# Fitting a helical minibinder to a DUF1849 domain

A binder for this site must cover aromatic and aliphatic side chains on β-strands while accommodating the acidic residues and polar loops beside them. The target is a DUF1849 domain-containing protein from Pseudomonadota, and the binder is a 92-residue miniprotein that engages it mainly through helix 1. All structures and effects on binding are computed estimates, and none has been tested experimentally.

Target sequence: METFQNRSQPRTTYAVLAALLLAASPLQVANAKVGSNMVAHKAFYQMEMGDRQQTSQIVNINGRSAFAIERDCTGWRSIEDYMIQFVAENGGMDSVLSHFESWEADSGDKYSFDIMEESSFEGRKDFGGFVELDGSDAGNAYFTMAPDSAITLPSGTMFPIGHVQKILKNAESGEKIMAATVFTGAEPDSALMRTSTVVGGWREAPAGELGSLGEDGYWQINVAYFKPTATAAEPAYEIAFSMQNNGLVRGYEINYGDFSITANLTSAEPVETRDCS

Starting binder: MGEYLFYLVLKVQLRFLTQFIKMSLSDDQFKKLVKDIEDYEKENNVTGLVDKIDLYKKVKKVVDKFILEGISKDELAEEVKEKVYEVLAKAQ

Structure prediction before any mutation:
């Protein structure tokens, strides 16, 4: 009913005319019509605990997160920073500071990641890894914490930025359901997940004080994550995104079953794209 | 996006569950429980934070029940061990 209509309504004749009115800048327009609308940016979030069941072992969550996506000449660099305090039902606390950094090639066949975590329980931990996919067959993932063994990845494995780009492309084309296997680059036993994505409707919602990053609304997107070998209908966890076409996330929620975490955008800023001429 | 956060939060959840069980046992009993779980996982190639959290939630339920019944730490450790083996046997 509130059907997916990717256009501002209906016949987009005005959009074509608007593009013609911008003909004074043909060279910039040519670059702006690339299939992906994703732009380099930084975004900052306030994090809180959402809904919680009585049986949850975690009773409070408070913190901040930051996401940065940057363009280089052949791929995307992604940064996730977290500063979070967790409180257990018995009053115990864990304070976590972490930095996740990755790079993925435009070709979709190479990915690297580095992680620094510091927590009250385990102190400082640094690790990372590298993936190379091999066209016709499974690729391999190598981890600094398990240097003598590789993990085989199925053909068609995606990396996180490519996954988001595909979701947004599908949203724009009206394709509302998508399955993908995604390698995220955490520890070996958690890095590869099978996903099921549902693209909800576009929501009209002006962005407020976001300058050039702000759009007229966002997609409601839900991603369910499953262990690679899982046959159960219930996912391991779900993430809901309020995501603009340009990749800016206005908020997200991760549902762990017996509790959730919500993150709401507090600010965002554009990032300069590197010149690759 | 958010996939790393999922992993991070599961690790915290497991740490809290582990700490609860540790505080409910003597040091020797806790070390033996952990070794038994690790030996089982190694022998059966069982890995994964989600599976470990599920196991530790079951262990915590057993511990909570016995604490409410007033069972001593020494008695509790034996019954928790039996319940853990029961859960591990069903996972095969």

Mutations are always in the binder. Each variant is compared with the reference, the best design so far.

## E3F

E3F, in helix 1, is predicted to be tolerated, and the reference stands. Binder Glu3 hydrogen-bonds to target Tyr225 but lies near the like charge of target Glu80. Phenylalanine removes both interactions, keeps contact with target Thr184 and reaches Phe100 and Pro160. The gains and losses may cancel.

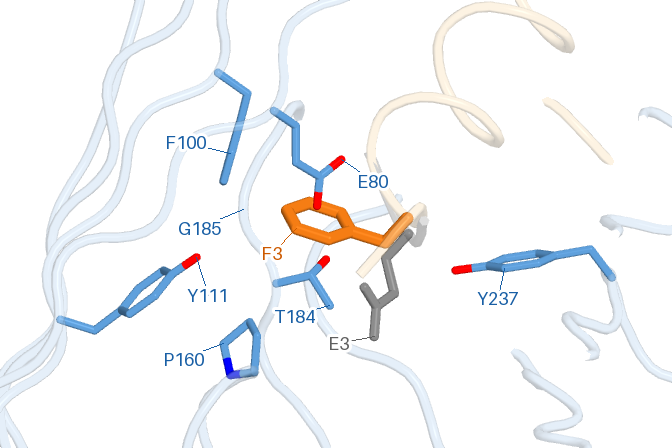
E3F is shown near target Glu80, Phe100 and Thr184, with the old side chain gray, the new one orange and target residues blue. Here and below, any dashes link polar atoms that lie close in one sampled model; only those that persist from model to model count as bonds in the text.

## L5Y and Q13M

L5Y with Q13M, both in helix 1, is predicted to be severely damaging and is discarded. Binder Leu5 sits among target Met47, Tyr82, Tyr252 and Ile254, whereas binder Gln13 only grazes the surface. The variant yields no reliable binding geometry, so its contacts are unknown. A hydroxyl-bearing ring may suit that hydrophobic pocket poorly, but neither mutation is isolated.

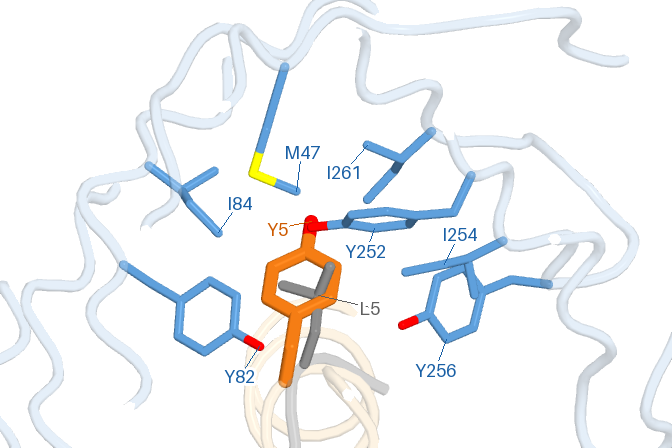
L5Y is shown among target Met47, Tyr82, Tyr252 and Ile254.

## F6Y and Y7F

With F6Y and Y7F in helix 1, the modelled interface improves, and both enter the reference. Binder Tyr6 retains target Tyr237 and Tyr256 and adds Ile254. Binder Phe7 gives up a hydrogen bond to target Glu187 and contact with Ala186, but reaches Tyr237. Broader packing plausibly explains the joint gain.

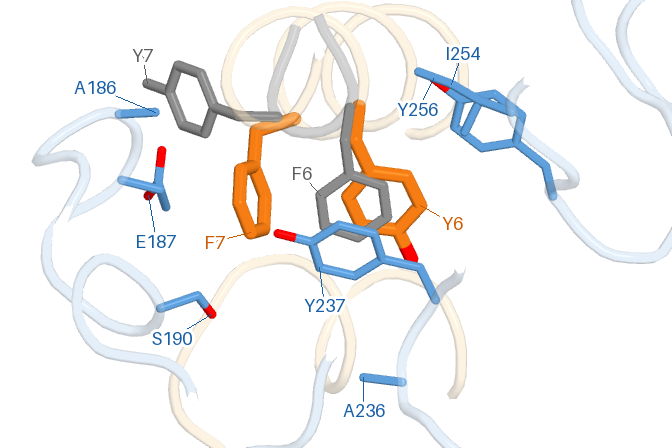
F6Y and Y7F appear beside target Glu187, Tyr237, Ile254 and Tyr256.

## M1T and E3I

M1T and E3I, at the N-terminal end, are predicted to be very harmful together and are dropped. Binder Met1 rests against target Phe67, Phe241 and Val249, while threonine makes only a backbone hydrogen bond to target Glu80. Binder Ile3 loses the bond to target Tyr225 and touches Tyr237. Since E3F loses that bond without net cost, the vacated hydrophobic patch is the likelier cause.

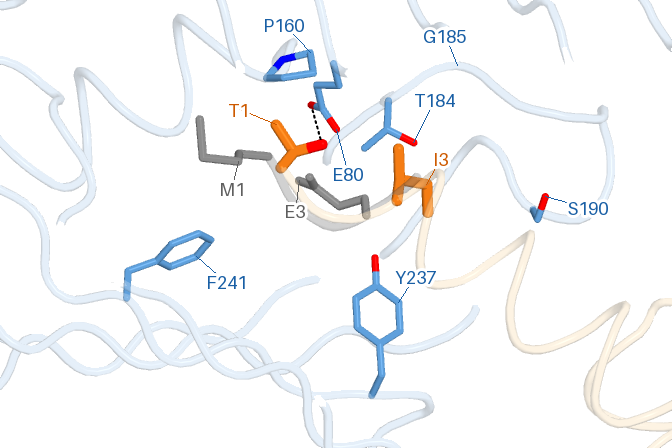
M1T and E3I are shown near target Glu80, Thr184, Tyr237 and Phe241.

## L17Y

L17Y, further along helix 1, is predicted to be damaging, so leucine stays. Both side chains lie against target Gln57, and the contacts do not explain the decline.

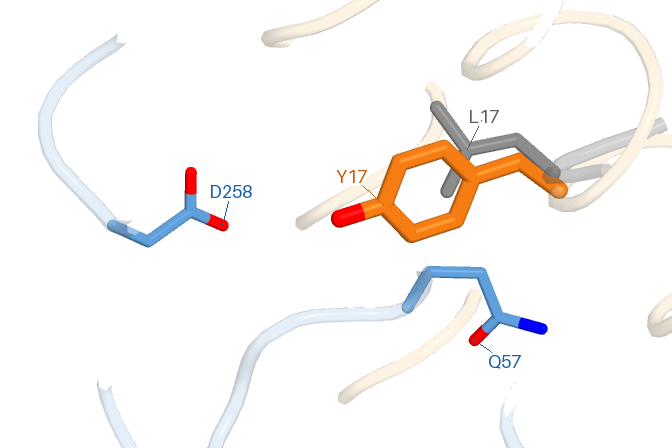
L17Y appears beside target Gln57 and Asp258.

## M1L

M1L is predicted to be harmless, though it does not displace the reference. The terminal leucine keeps target Phe67 and Phe241 and loses only Val249. This fits a preference for a sizeable hydrophobic side chain, which threonine lacks.

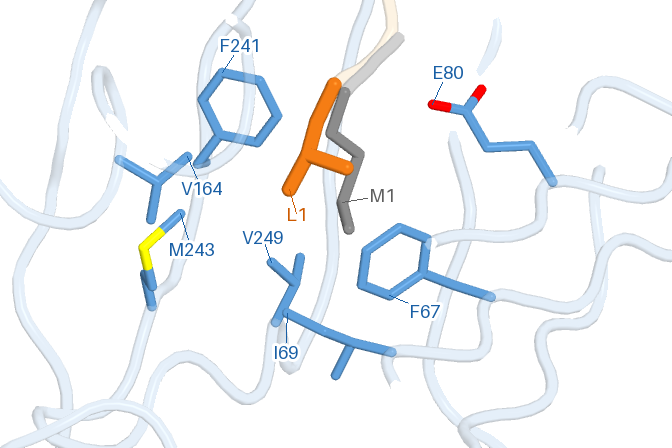
M1L is shown with target Phe67, Phe241 and Val249.

## F7G and K57F

F7G in helix 1 with K57F in helix 3 is predicted to be tolerated and is not adopted. Glycine gives up most contact with target Glu187, Ser190 and Tyr237. Binder Phe57 settles against target Gln57, which lysine hardly reaches. Either the ring at binder position 7 is dispensable or new packing elsewhere compensates.

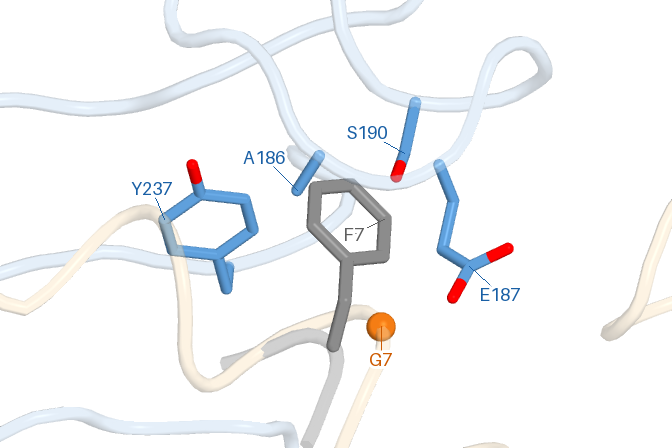
F7G appears near target Glu187, Ser190 and Tyr237.

## V12Q

V12Q, in helix 1, is predicted to be advantageous and joins the reference. Valine contacts target Phe86 and Asp94, whereas glutamine spans Phe86 and Phe121. A longer side chain with a polar tip probably suits this mixed aromatic and acidic region. Elsewhere, binder Lys52 gains a salt bridge to target Glu187, while binder Arg15 loses one to target Glu122.

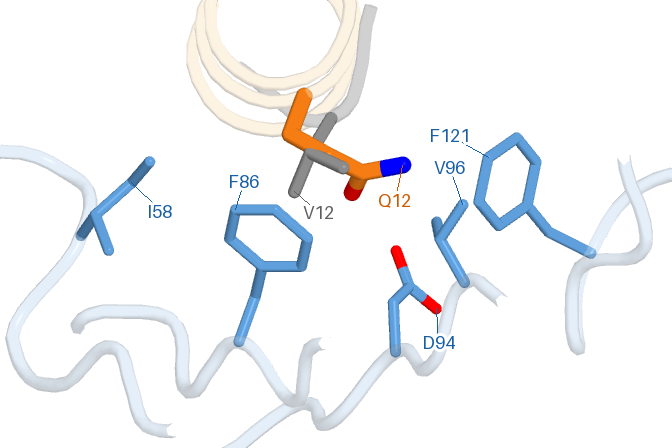
V12Q is shown among target Phe86, Asp94 and Phe121.

## Y6Q and F16D

With Y6Q and F16D in helix 1, the modelled interface deteriorates sharply, and neither is kept. Binder Gln6 still contacts target Tyr237 and Ile254 and hydrogen-bonds to Tyr256. Binder Asp16, however, abandons the ring's packing against target Ile58, Phe86 and Ala88 and puts a negative charge beside Asp94. That change probably dominates, although it is not tested alone.

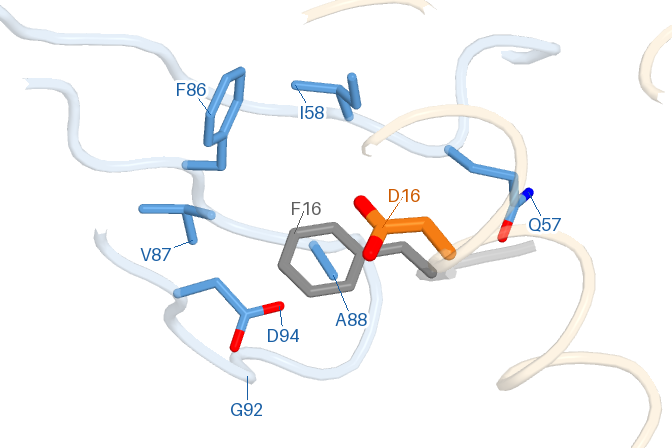
F16D appears beside target Ile58, Phe86, Ala88 and Asp94.

## F7Q and K52A

F7Q in helix 1 with K52A in helix 3 is predicted to be helpful, giving a new reference. Binder Gln7 trades contact with target Tyr237 for hydrogen bonds to the backbone of Gly185 and Glu187. Binder Ala52 loses salt bridges to target Glu187 and Asp189 but keeps its backbone bond to Asp189. Satisfying the loop's backbone may outweigh these losses, though the credit belongs to the pair.

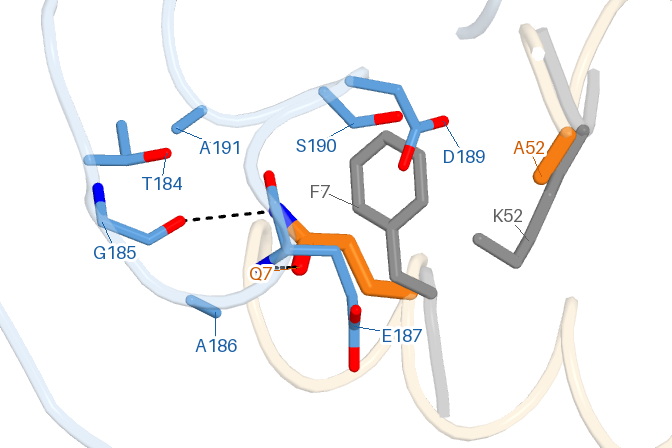
F7Q and K52A are shown with target Gly185, Glu187 and Asp189.

## V9W and I53W

V9W in helix 1 and I53W in helix 3 are together predicted to be highly damaging and are discarded. Binder Val9 fits among target Phe86, Tyr256, Phe259 and Ile261, but tryptophan loses Phe86 and Ile261. Binder Trp53 loses target Tyr237. The binder shifts and its Leu5 sheds contacts, suggesting that one or both rings are too bulky.

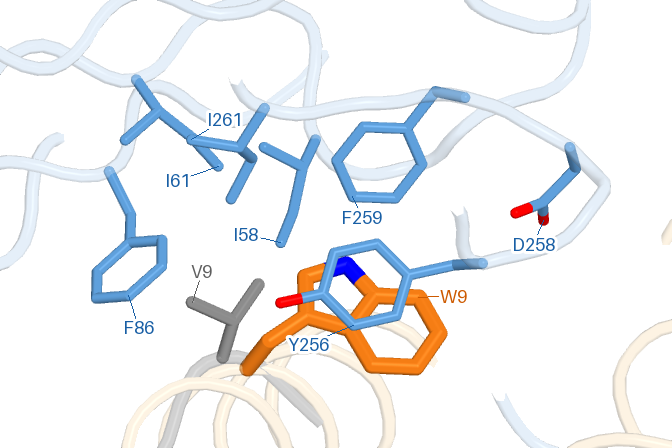
V9W appears among target Phe86, Tyr256, Phe259 and Ile261.

## L5F and F16Y

L5F and F16Y, in helix 1, leave the modelled interface about as good as before, and the reference stands. Binder Phe5 keeps target Met47 and Tyr82, exchanging Tyr252 and Ile254 for Ile84 and Ile261. Binder Tyr16 preserves the ring's packing and hydrogen-bonds to target Asp94. A ring can thus fit at binder position 5, so the earlier loss with L5Y may reflect its hydroxyl or the accompanying Q13M.

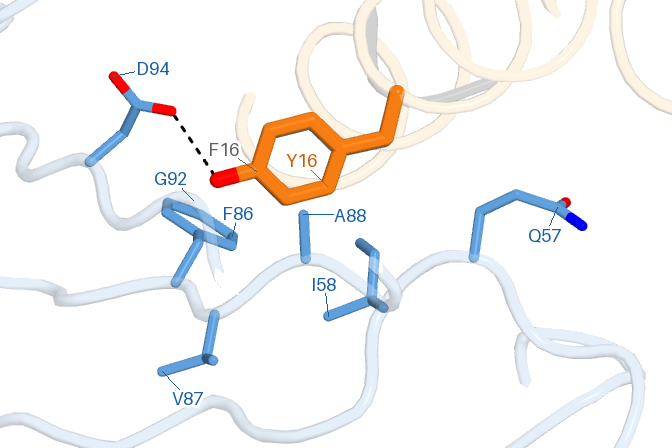
F16Y is shown near target Gln57, Phe86 and Asp94.

## R15K and M23D

R15K with M23D, both in helix 1, is predicted to be harmless but is not carried forward. Binder Lys15 stays against target Phe121 without arginine's salt bridge to Asp94. Binder Asp23 replaces packing against target Asn90 with a hydrogen bond, which may offset that loss.

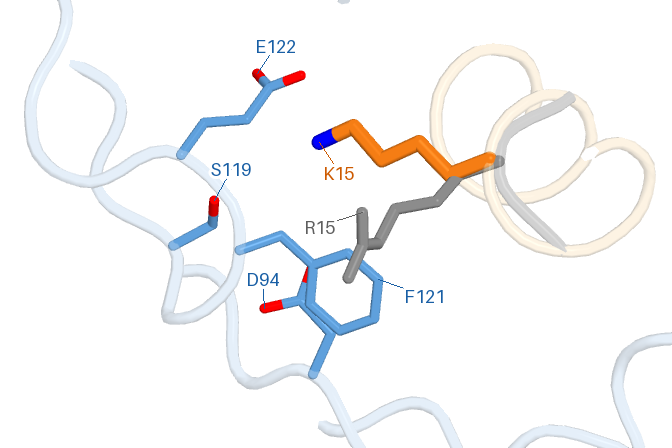
R15K appears beside target Asp94, Phe121 and Glu122.

## K60N and L68Q

K60N and L68Q, in helix 3, make the modelled interface deteriorate greatly and are dropped. Binder Lys60 hydrogen-bonds to target Gln57 and the Thr55 backbone and forms a salt bridge with Asp258. The shorter, neutral asparagine scarcely reaches them. Binder Gln68 also loses most of leucine's contact with target Thr55, but the broken polar network seems the larger cost.

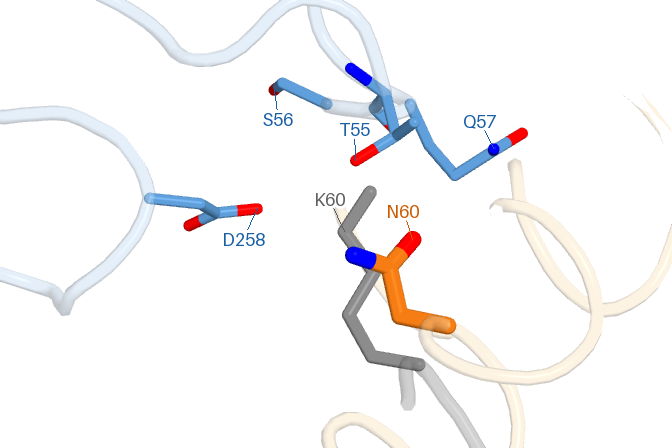
K60N is shown with target Thr55, Gln57 and Asp258.

## L68K

L68K is predicted to be tolerated, leaving the reference unchanged. Lysine lies against target Thr55 as leucine does, presumably through its aliphatic stem. Leucine thus appears replaceable, which points toward K60N in the preceding loss without clearing L68Q.

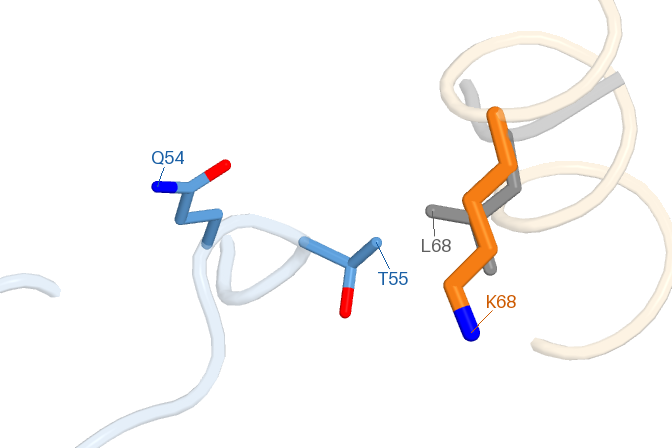
L68K appears beside target Gln54 and Thr55.

## The resulting design

The best design comes from the F7Q and K52A variant. Relative to the start it carries F6Y, Y7Q, V12Q and K52A, and its confidently modelled interface is predicted to be far better.

Final binder: MGEYLYQLVLKQQLRFLTQFIKMSLSDDQFKKLVKDIEDYEKENNVTGLVDAIDLYKKVKKVVDKFILEGISKDELAEEVKEKVYEVLAKAQ

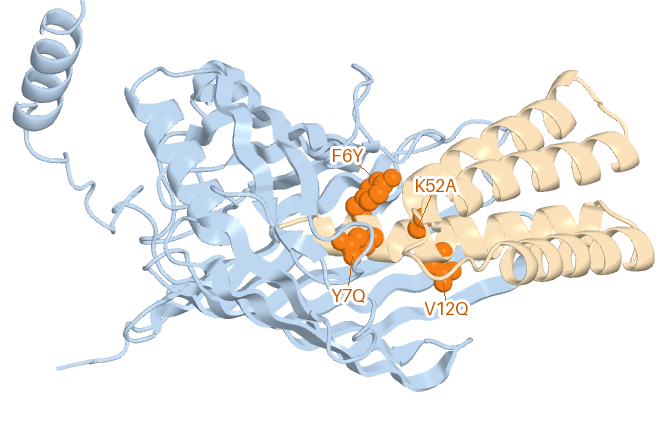
The whole complex shows the target in pale blue and the binder in pale orange, with side chains that differ from the start as orange spheres.

## What the target wants from a binder

The predictions favor a hydrophobic face along binder helix 1: methionine or leucine at position 1 just ahead of it, leucine or phenylalanine at 5, compact valine at 9, and aromatic rings at 6 and 16. Binder Tyr4, Leu8 and Lys11 also line the interface but are never varied.

Around this face, the models favor polar side chains with reach. Binder Gln7 bonds to the backbone of target Gly185 and Glu187. Binder Gln12 lies between target Phe86 and Phe121 and, in the final model, bonds to Asp94. Binder Lys60 ties helix 3 to target Thr55, Gln57 and Asp258.

The predictions disfavor a small polar residue at binder position 1, tyrosine at 5 or 17, tryptophans at 9 and 53, an acid at 16, and a short neutral side chain at 60. Of these warnings, only the one at 17 rests on a single mutation, and the rest are inferred from pairs.